Biochemist: What surface does this 90-residue minibinder cover on the F1845 fimbrial protein of Escherichia coli?

The target: MKKLAIMAAASMIFTVGSAQATFQASGTTGITTLTVTEECRVQVGNVTATLARSKLKDDTAIGVIGVTALGCNGLQAALQADPDNYDATNLYMTSRNHDKLNVKLKATDGSSWTYGNGVFYKTEGGNWGGHVGISVDGNQTDKPTGEYTLNLTGGYWTN

The starting binder: SEEEEEIREEAIRRLEEMKERVKNEPEGVEIVNVLLEYAFYQENIKDALEGMKKTLKFLKKVPKYEDFLDFIDELEEIVEELLEKVDALN

Modelled complex:
Amino acid sequence: MKKLAIMAAASMIFTVGSAQATFQASGTTGITTLTVTEECRVQVGNVTATLARSKLKDDTAIGVIGVTALGCNGLQAALQADPDNYDATNLYMTSRNHDKLNVKLKATDGSSWTYGNGVFYKTEGGNWGGHVGISVDGNQTDKPTGEYTLNLTGGYWTN
Amino acid sequence: SEEEEEIREEAIRRLEEMKERVKNEPEGVEIVNVLLEYAFYQENIKDALEGMKKTLKFLKKVPKYEDFLDFIDELEEIVEELLEKVDALN
Repeated sequence: MKKLAIMAAASMIFTVGSAQATFQASGTTGITTLTVTEECRVQVGNVTATLARSKLKDDTAIGVIGVTALGCNGLQAALQADPDNYDATNLYMTSRNHDKLNVKLKATDGSSWTYGNGVFYKTEGGNWGGHVGISVDGNQTDKPTGEYTLNLTGGYWTN
Repeated sequence: SEEEEEIREEAIRRLEEMKERVKNEPEGVEIVNVLLEYAFYQENIKDALEGMKKTLKFLKKVPKYEDFLDFIDELEEIVEELLEKVDALN
């Protein structure tokens, strides 16, 4: 409950005999509002995992990638794979020896995202916070052992 | 609403308690941090809790976390409890 103390009667005590240059309110109040926002910024988290080669089967879950899109105001959050991580058809993790492990991405919250030509972008624009699951795409138990990496850079998709 | 923010604060408190239980187990800490990201960054608490629920279901399939399935089950119970509280507000 707000007290009426803000409205407590202001007893205006005037000092008589001084100079008379005073403010006389005679109009309305104008309000200037400036909204300062962040530029659309999409942050992408790191993931590490270790899997035996025998577990490189279709849909084997590798991990979840944290993604935070703030200040996007209608812009579509997007993840761009490095050129070494995709071709016309596939998204893949790449080893030092240029071996390729095909993977697929899916937002774990069920929101709609589209993949094409190395870009994974949210169908609806705006802010988003969540996780993108990364899974093995197809049976690949014949891949050489080693360290495979996928580099994703956060950004936004414009038409 | 104030009631939804109380539920968010409860979610954070309970998740931090669970994180303390596994503070020496990096995989357990990772799982809880995934949920805390929903609690901190999702504006709508119901959406945050639903996201946690769906993500926990995915995490149960990640081989890295195979020794934490009971822990994930406990986290799922917490999330479901809080979802019931959110649903009772409507």

Structural biologist: It covers a patch of strands and neighboring loops, using its second and third helices and the loops after them. All the structures, and every verdict on whether a change helps or hurts binding, are computed rather than measured.

Biochemist: Binder Lys61 grazes target Ala61, and binder Glu66 has no steady partner. Would binding suffer with K61I/E66L?

Structural biologist: Yes, it is predicted to. The variant cannot be placed reliably, and such sparse original contacts don't explain why. The starting design remains the baseline, the best so far, on which each variant is built.

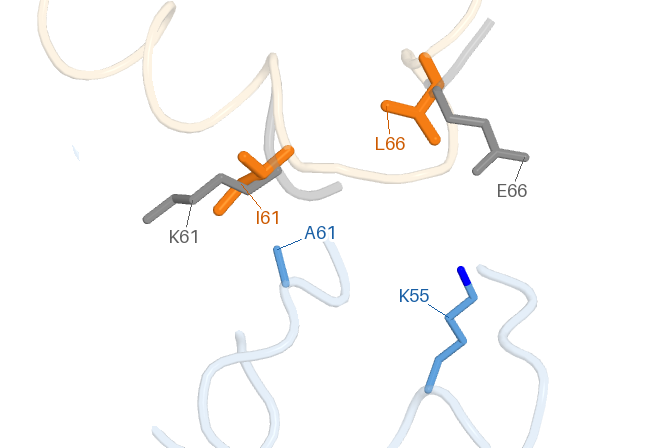
K61I/E66L near target Lys55 and Ala61, with old side chains gray, new ones orange and target residues blue. Dashes in these pictures mark polar contacts in a single prediction; some don't hold up in repeat predictions, and the text doesn't count them.

Biochemist: Tyr41 rests on target Thr68, and Leu59 on target Val64. Is Y41K/L59V likely to make the binder stickier?

Structural biologist: No, likely less sticky, with no dependable placement. Replacing a ring with a flexible charge and shortening a leucine could both cost nonpolar contact.

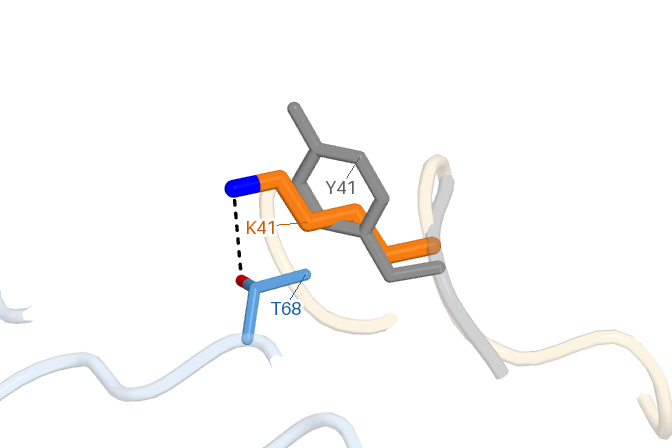
Y41K beside target Thr68.

Biochemist: Lys64 hydrogen-bonds to the backbone of target Thr48. Does K64E/E66R, which also replaces the unengaged Glu66, bind more tightly?

Structural biologist: No, predicted binding is weaker and the position uncertain. Glutamate cannot donate a hydrogen bond as lysine does, which may contribute.

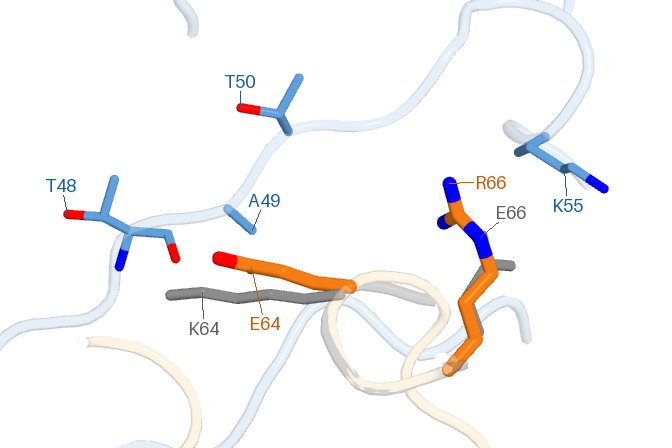
K64E/E66R near target Thr48, Ala49, Thr50 and Lys55.

Biochemist: Does L59M/E66K leave binding unchanged? Of the old pair, only Leu59 has a steady contact, with target Val64.

Structural biologist: No, computed binding goes down, and no clear arrangement emerges. Methionine may fit less snugly, or the charge reversal may be responsible.

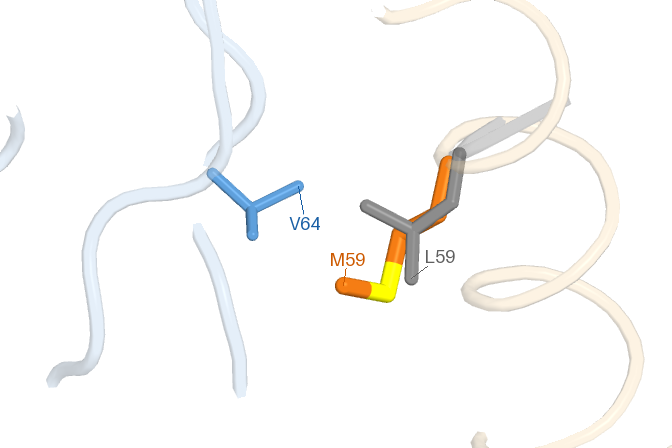
L59M beside target Val64.

Biochemist: Gln42 hydrogen-bonds to the backbone of target Gly129, while Phe58 lies over target Ala61, Gly63, Val64, Thr108 and Gly133. Is Q42R/F58Y predicted to bind more strongly?

Structural biologist: Yes, far more strongly, and it becomes the baseline. Arg42 keeps the backbone bond and adds a salt bridge to target Asp109. Tyr58 retains most of the ring's contacts and hydrogen-bonds to the backbone of target Ile134. Both seem to add polar partners while preserving the fit, so neither gets sole credit.

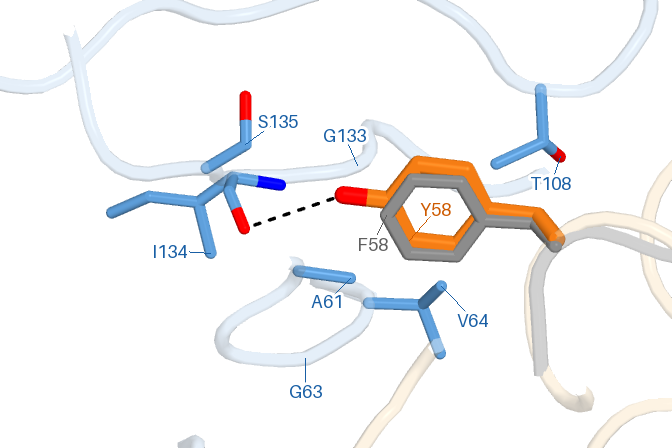
F58Y among target Ala61, Gly63, Val64, Thr108, Gly133, Ile134 and Ser135.

Biochemist: With Tyr58 in that patch and Pro63 against target Leu51, would Y58L/P63L hurt binding?

Structural biologist: Yes, severely in the prediction, which finds no trustworthy placement. Leucine lacks the flat ring and hydroxyl, and losing proline may loosen the binder's loop.

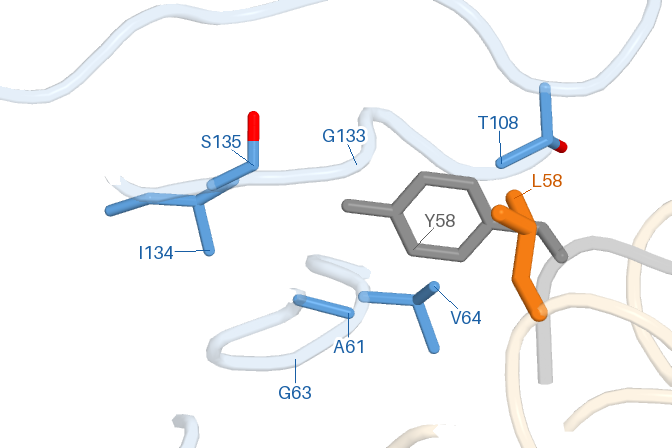
Y58L among target Ala61, Val64, Thr108, Gly133 and Ile134.

Biochemist: Val34 touches target His131. Lys54 lies against target Asp109 and hydrogen-bonds to its backbone. Should V34S/K54Q be stickier?

Structural biologist: No, likely far less sticky, and its position is unresolved. Serine offers less nonpolar surface, and glutamine removes a positive charge beside an acid; either could matter.

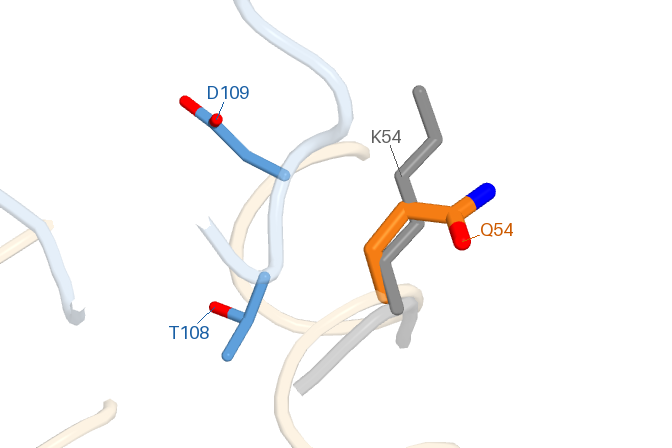
K54Q near target Thr108 and Asp109.

Biochemist: Thr55 touches and hydrogen-bonds to target Thr108, while Leu59 meets target Val64. Does T55I/L59I bind more tightly than the baseline?

Structural biologist: No, modelled binding is much weaker, without a reliable complex. Isoleucine has no hydroxyl to replace threonine's, and its branching near the backbone may fit poorly at 59.

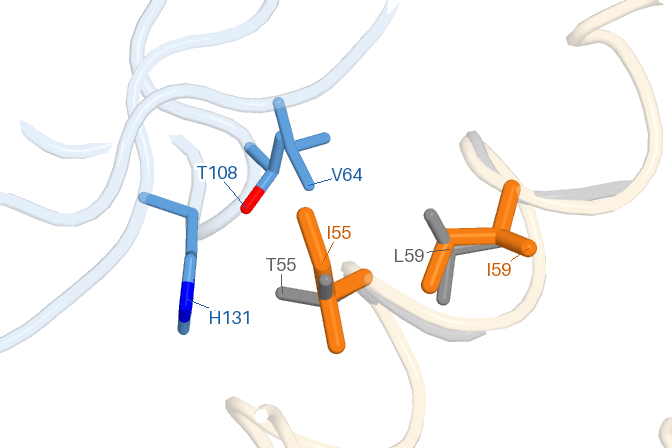
T55I/L59I, laid onto the earlier design's pose, near target Val64, Thr108 and His131.

Biochemist: Back to Val34 on target His131 and Lys54 on target Asp109: does V34M/K54N leave binding as it is?

Structural biologist: No, predicted binding drops sharply, and the placement is again doubtful. Both variants that neutralize position 54 fare badly, suggesting its charge or reach matters, but both also alter Val34.

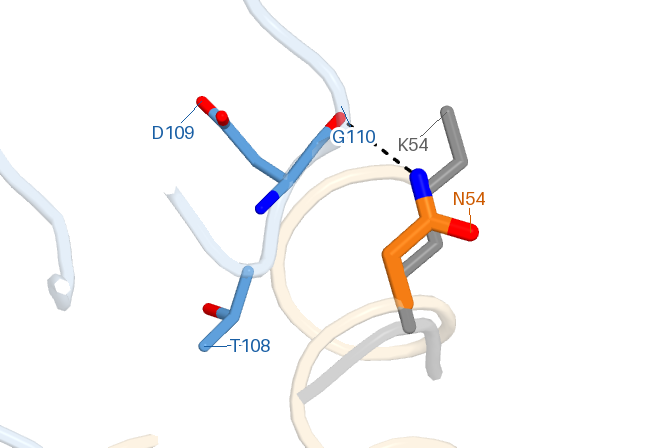
K54N near target Thr108, Asp109 and Gly110.

Biochemist: Tyr38 covers target Gly130 and His131, hydrogen-bonding to His131 and Thr108. Arg42 holds target Asp109 and Gly129. Is Y38S/R42S predicted to bind more strongly?

Structural biologist: No, it appears far weaker. Ser38 only brushes the target glycines, Ser42 has no steady contact, and binder Lys54 loses its backbone bond to Asp109. The serines seem too short to span the gap.

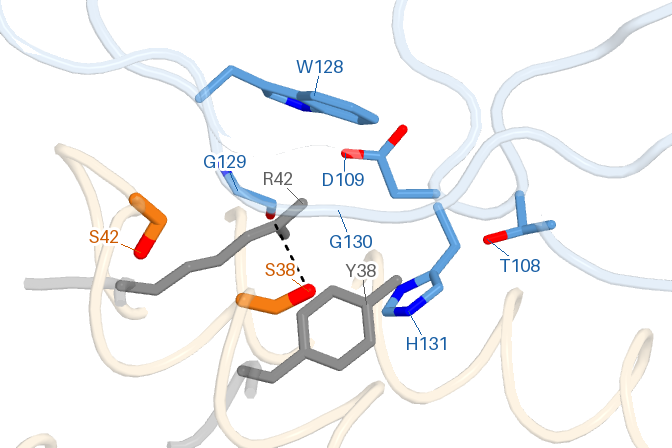
Y38S/R42S near target Thr108, Asp109, Trp128, Gly129, Gly130 and His131.

Biochemist: Gly51 skims target Asp109, and Lys64 bonds to the backbone of target Thr48. Would binding suffer with G51A/K64L?

Structural biologist: Yes, a large loss is predicted. Ala51 still only skims Asp109, and Leu64 merely grazes Thr48, its side chain unable to hydrogen-bond. Binder Tyr58 gains a bond to the backbone of target Gly63, apparently too little to compensate.

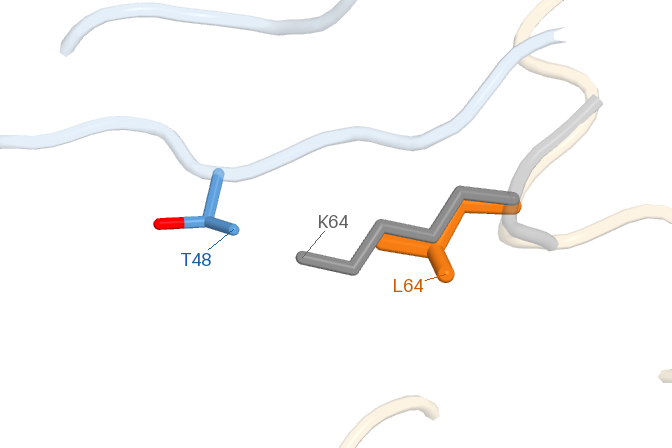
K64L beside target Thr48.

Biochemist: Is L59M/K64R likely to be stickier? It replaces the leucine on target Val64 and the lysine bonded to target Thr48.

Structural biologist: No, likely much less sticky, with no settled position. Both changes are conservative, so exact shape may count for more than chemical class here.

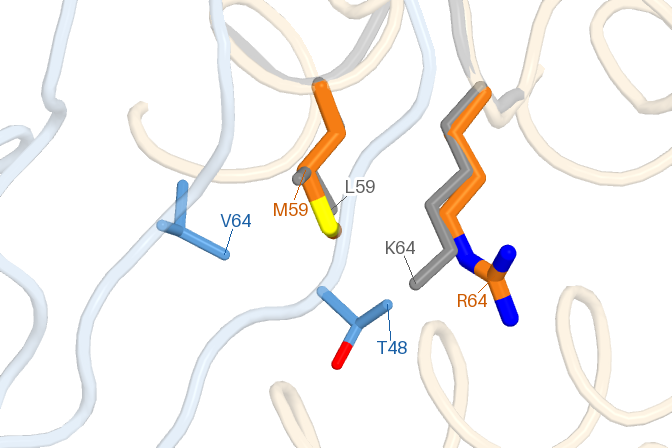
L59M/K64R near target Val64 and Thr48.

Biochemist: Does V34R/K64R tighten binding, given that Val34 meets target His131 and Lys64 meets target Thr48?

Structural biologist: No, computed binding is weaker. Arg34 reaches target Val64 as well as His131, but Arg64 hardly meets Thr48. Binder Glu37 and Thr55 also stop resting against target His131 and Thr108, respectively, so the bulkier side chains may disturb the fit.

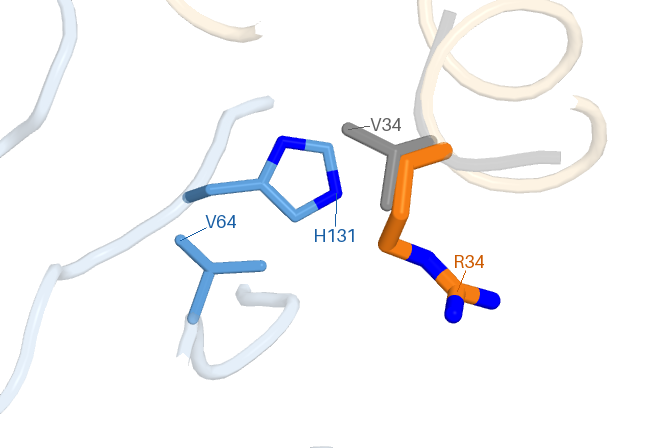
V34R near target Val64 and His131.

Biochemist: Tyr38 engages target Thr108, Gly130 and His131, and Pro63 touches target Leu51. Does Y38A/P63F preserve binding?

Structural biologist: No, predicted binding falls steeply, and the variant has no credible placement. Alanine probably leaves a gap where the ring sat, while phenylalanine may crowd the loop.

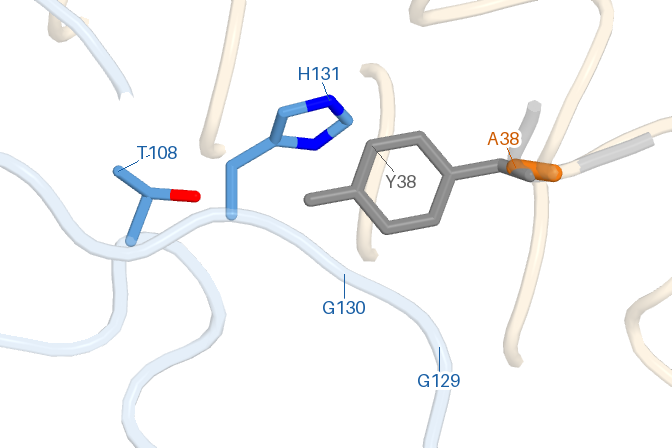
Y38A, laid onto the earlier design's pose, near target Thr108, Gly129, Gly130 and His131.

Biochemist: Is Y38D/K64E predicted to bind more strongly? It replaces that same tyrosine and the lysine bonded to target Thr48.

Structural biologist: No, it appears much weaker. Asp38 hydrogen-bonds to target His131 but loses the ring's packing and the Thr108 bond, while Glu64 bonds to the backbone of target Thr50 instead. Other contacts shift, with both gains and losses. A polar bond alone seems a poor substitute for the tyrosine, though the lysine is gone too.

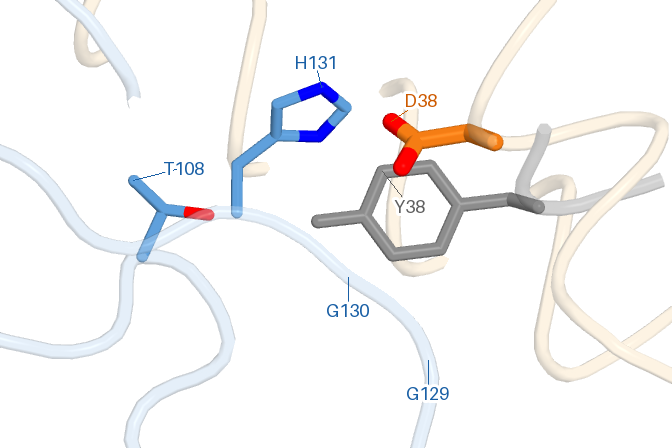
Y38D near target Thr108, Gly129, Gly130 and His131.

Biochemist: Arg42 and Lys54 both engage target Asp109. Would R42D/K54N cost any binding?

Structural biologist: Yes, a great deal is predicted, and the placement is unreliable. Both positive charges disappear and an acid is introduced near an acid, so repulsion is plausible.

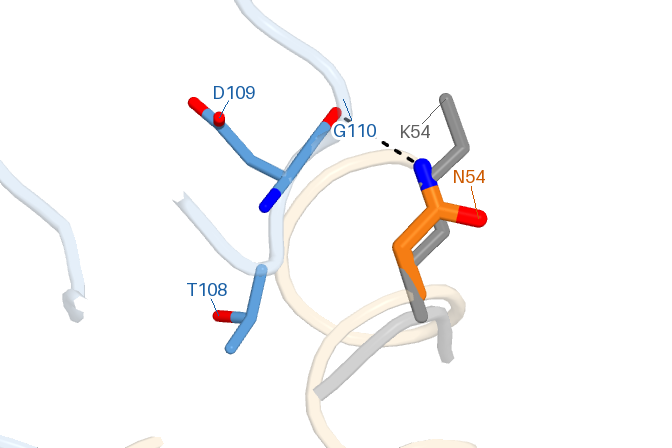
K54N beside target Thr108, Asp109 and Gly110.

Biochemist: Glu4, in the first helix, has no steady target contact. Glu37 touches and hydrogen-bonds to target His131. Is E4K/E37L likely to be stickier?

Structural biologist: Yes, likely far stickier, and it becomes the baseline. Leu37 gives up the hydrogen bond but nestles against target Thr68, Gly129, Gly130 and His131, and binder Tyr41 now reaches target Leu70. Glycines leave room for a nonpolar side chain to lie close, which may explain the gain. Lys4 has no steady contact, but its charge could still contribute.

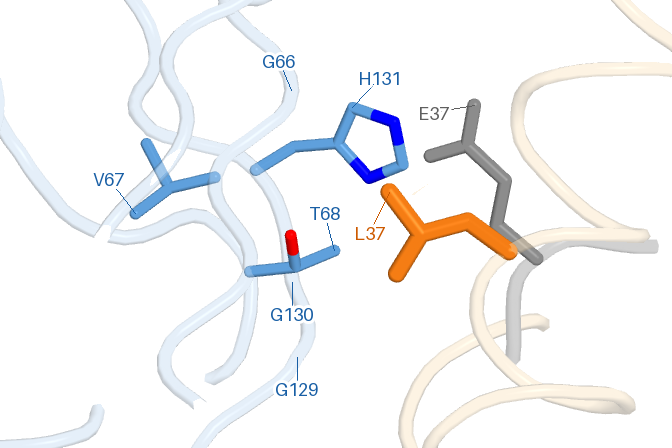
E37L near target Gly66, Val67, Thr68, Gly129, Gly130 and His131.

Biochemist: Which design is best overall?

Structural biologist: The one carrying E4K/E37L/Q42R/F58Y. It is predicted to bind far better than the start, with a confidently modelled interface.

Its sequence: SEEKEEIREEAIRRLEEMKERVKNEPEGVEIVNVLLLYAFYRENIKDALEGMKKTLKYLKKVPKYEDFLDFIDELEEIVEELLEKVDALN

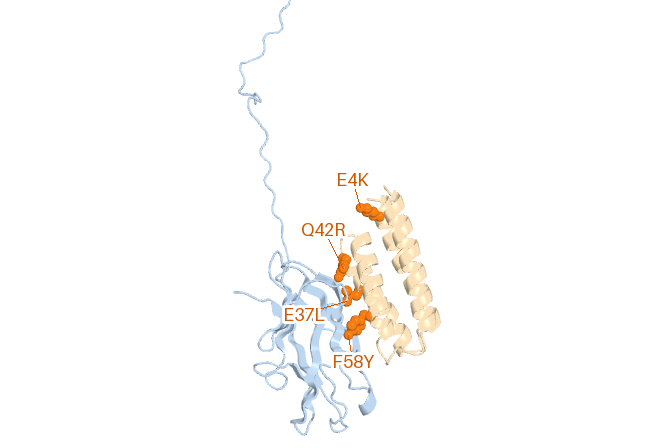
The whole final complex, with the target pale blue, the binder pale orange and side chains that differ from the start as orange spheres.

Biochemist: So what does this target want from a binder?

Structural biologist: Changes came in pairs, so individual preferences are inferences. The predictions favor close nonpolar cover around target Gly130, His131 and Thr68, from binder Val34, Leu37, Tyr38 and Tyr41. They favor a ring at binder position 58, with Leu59 alongside, over target Val64. Tyrosine serves there, although its bond to target Ile134 is not seen in the final model.

Around that core, they favor long, positive side chains at binder positions 42 and 54 for target Asp109, and the hydroxyls of binder Tyr38 and Thr55 for target Thr108. At the edge, binder Pro63 meets target Leu51, and Lys64 hydrogen-bonds to target Thr48. The predictions argue against shrinking the rings, removing positive charge or adding an acid near Asp109, and replacing binder Leu59 or Lys64, even with close relatives.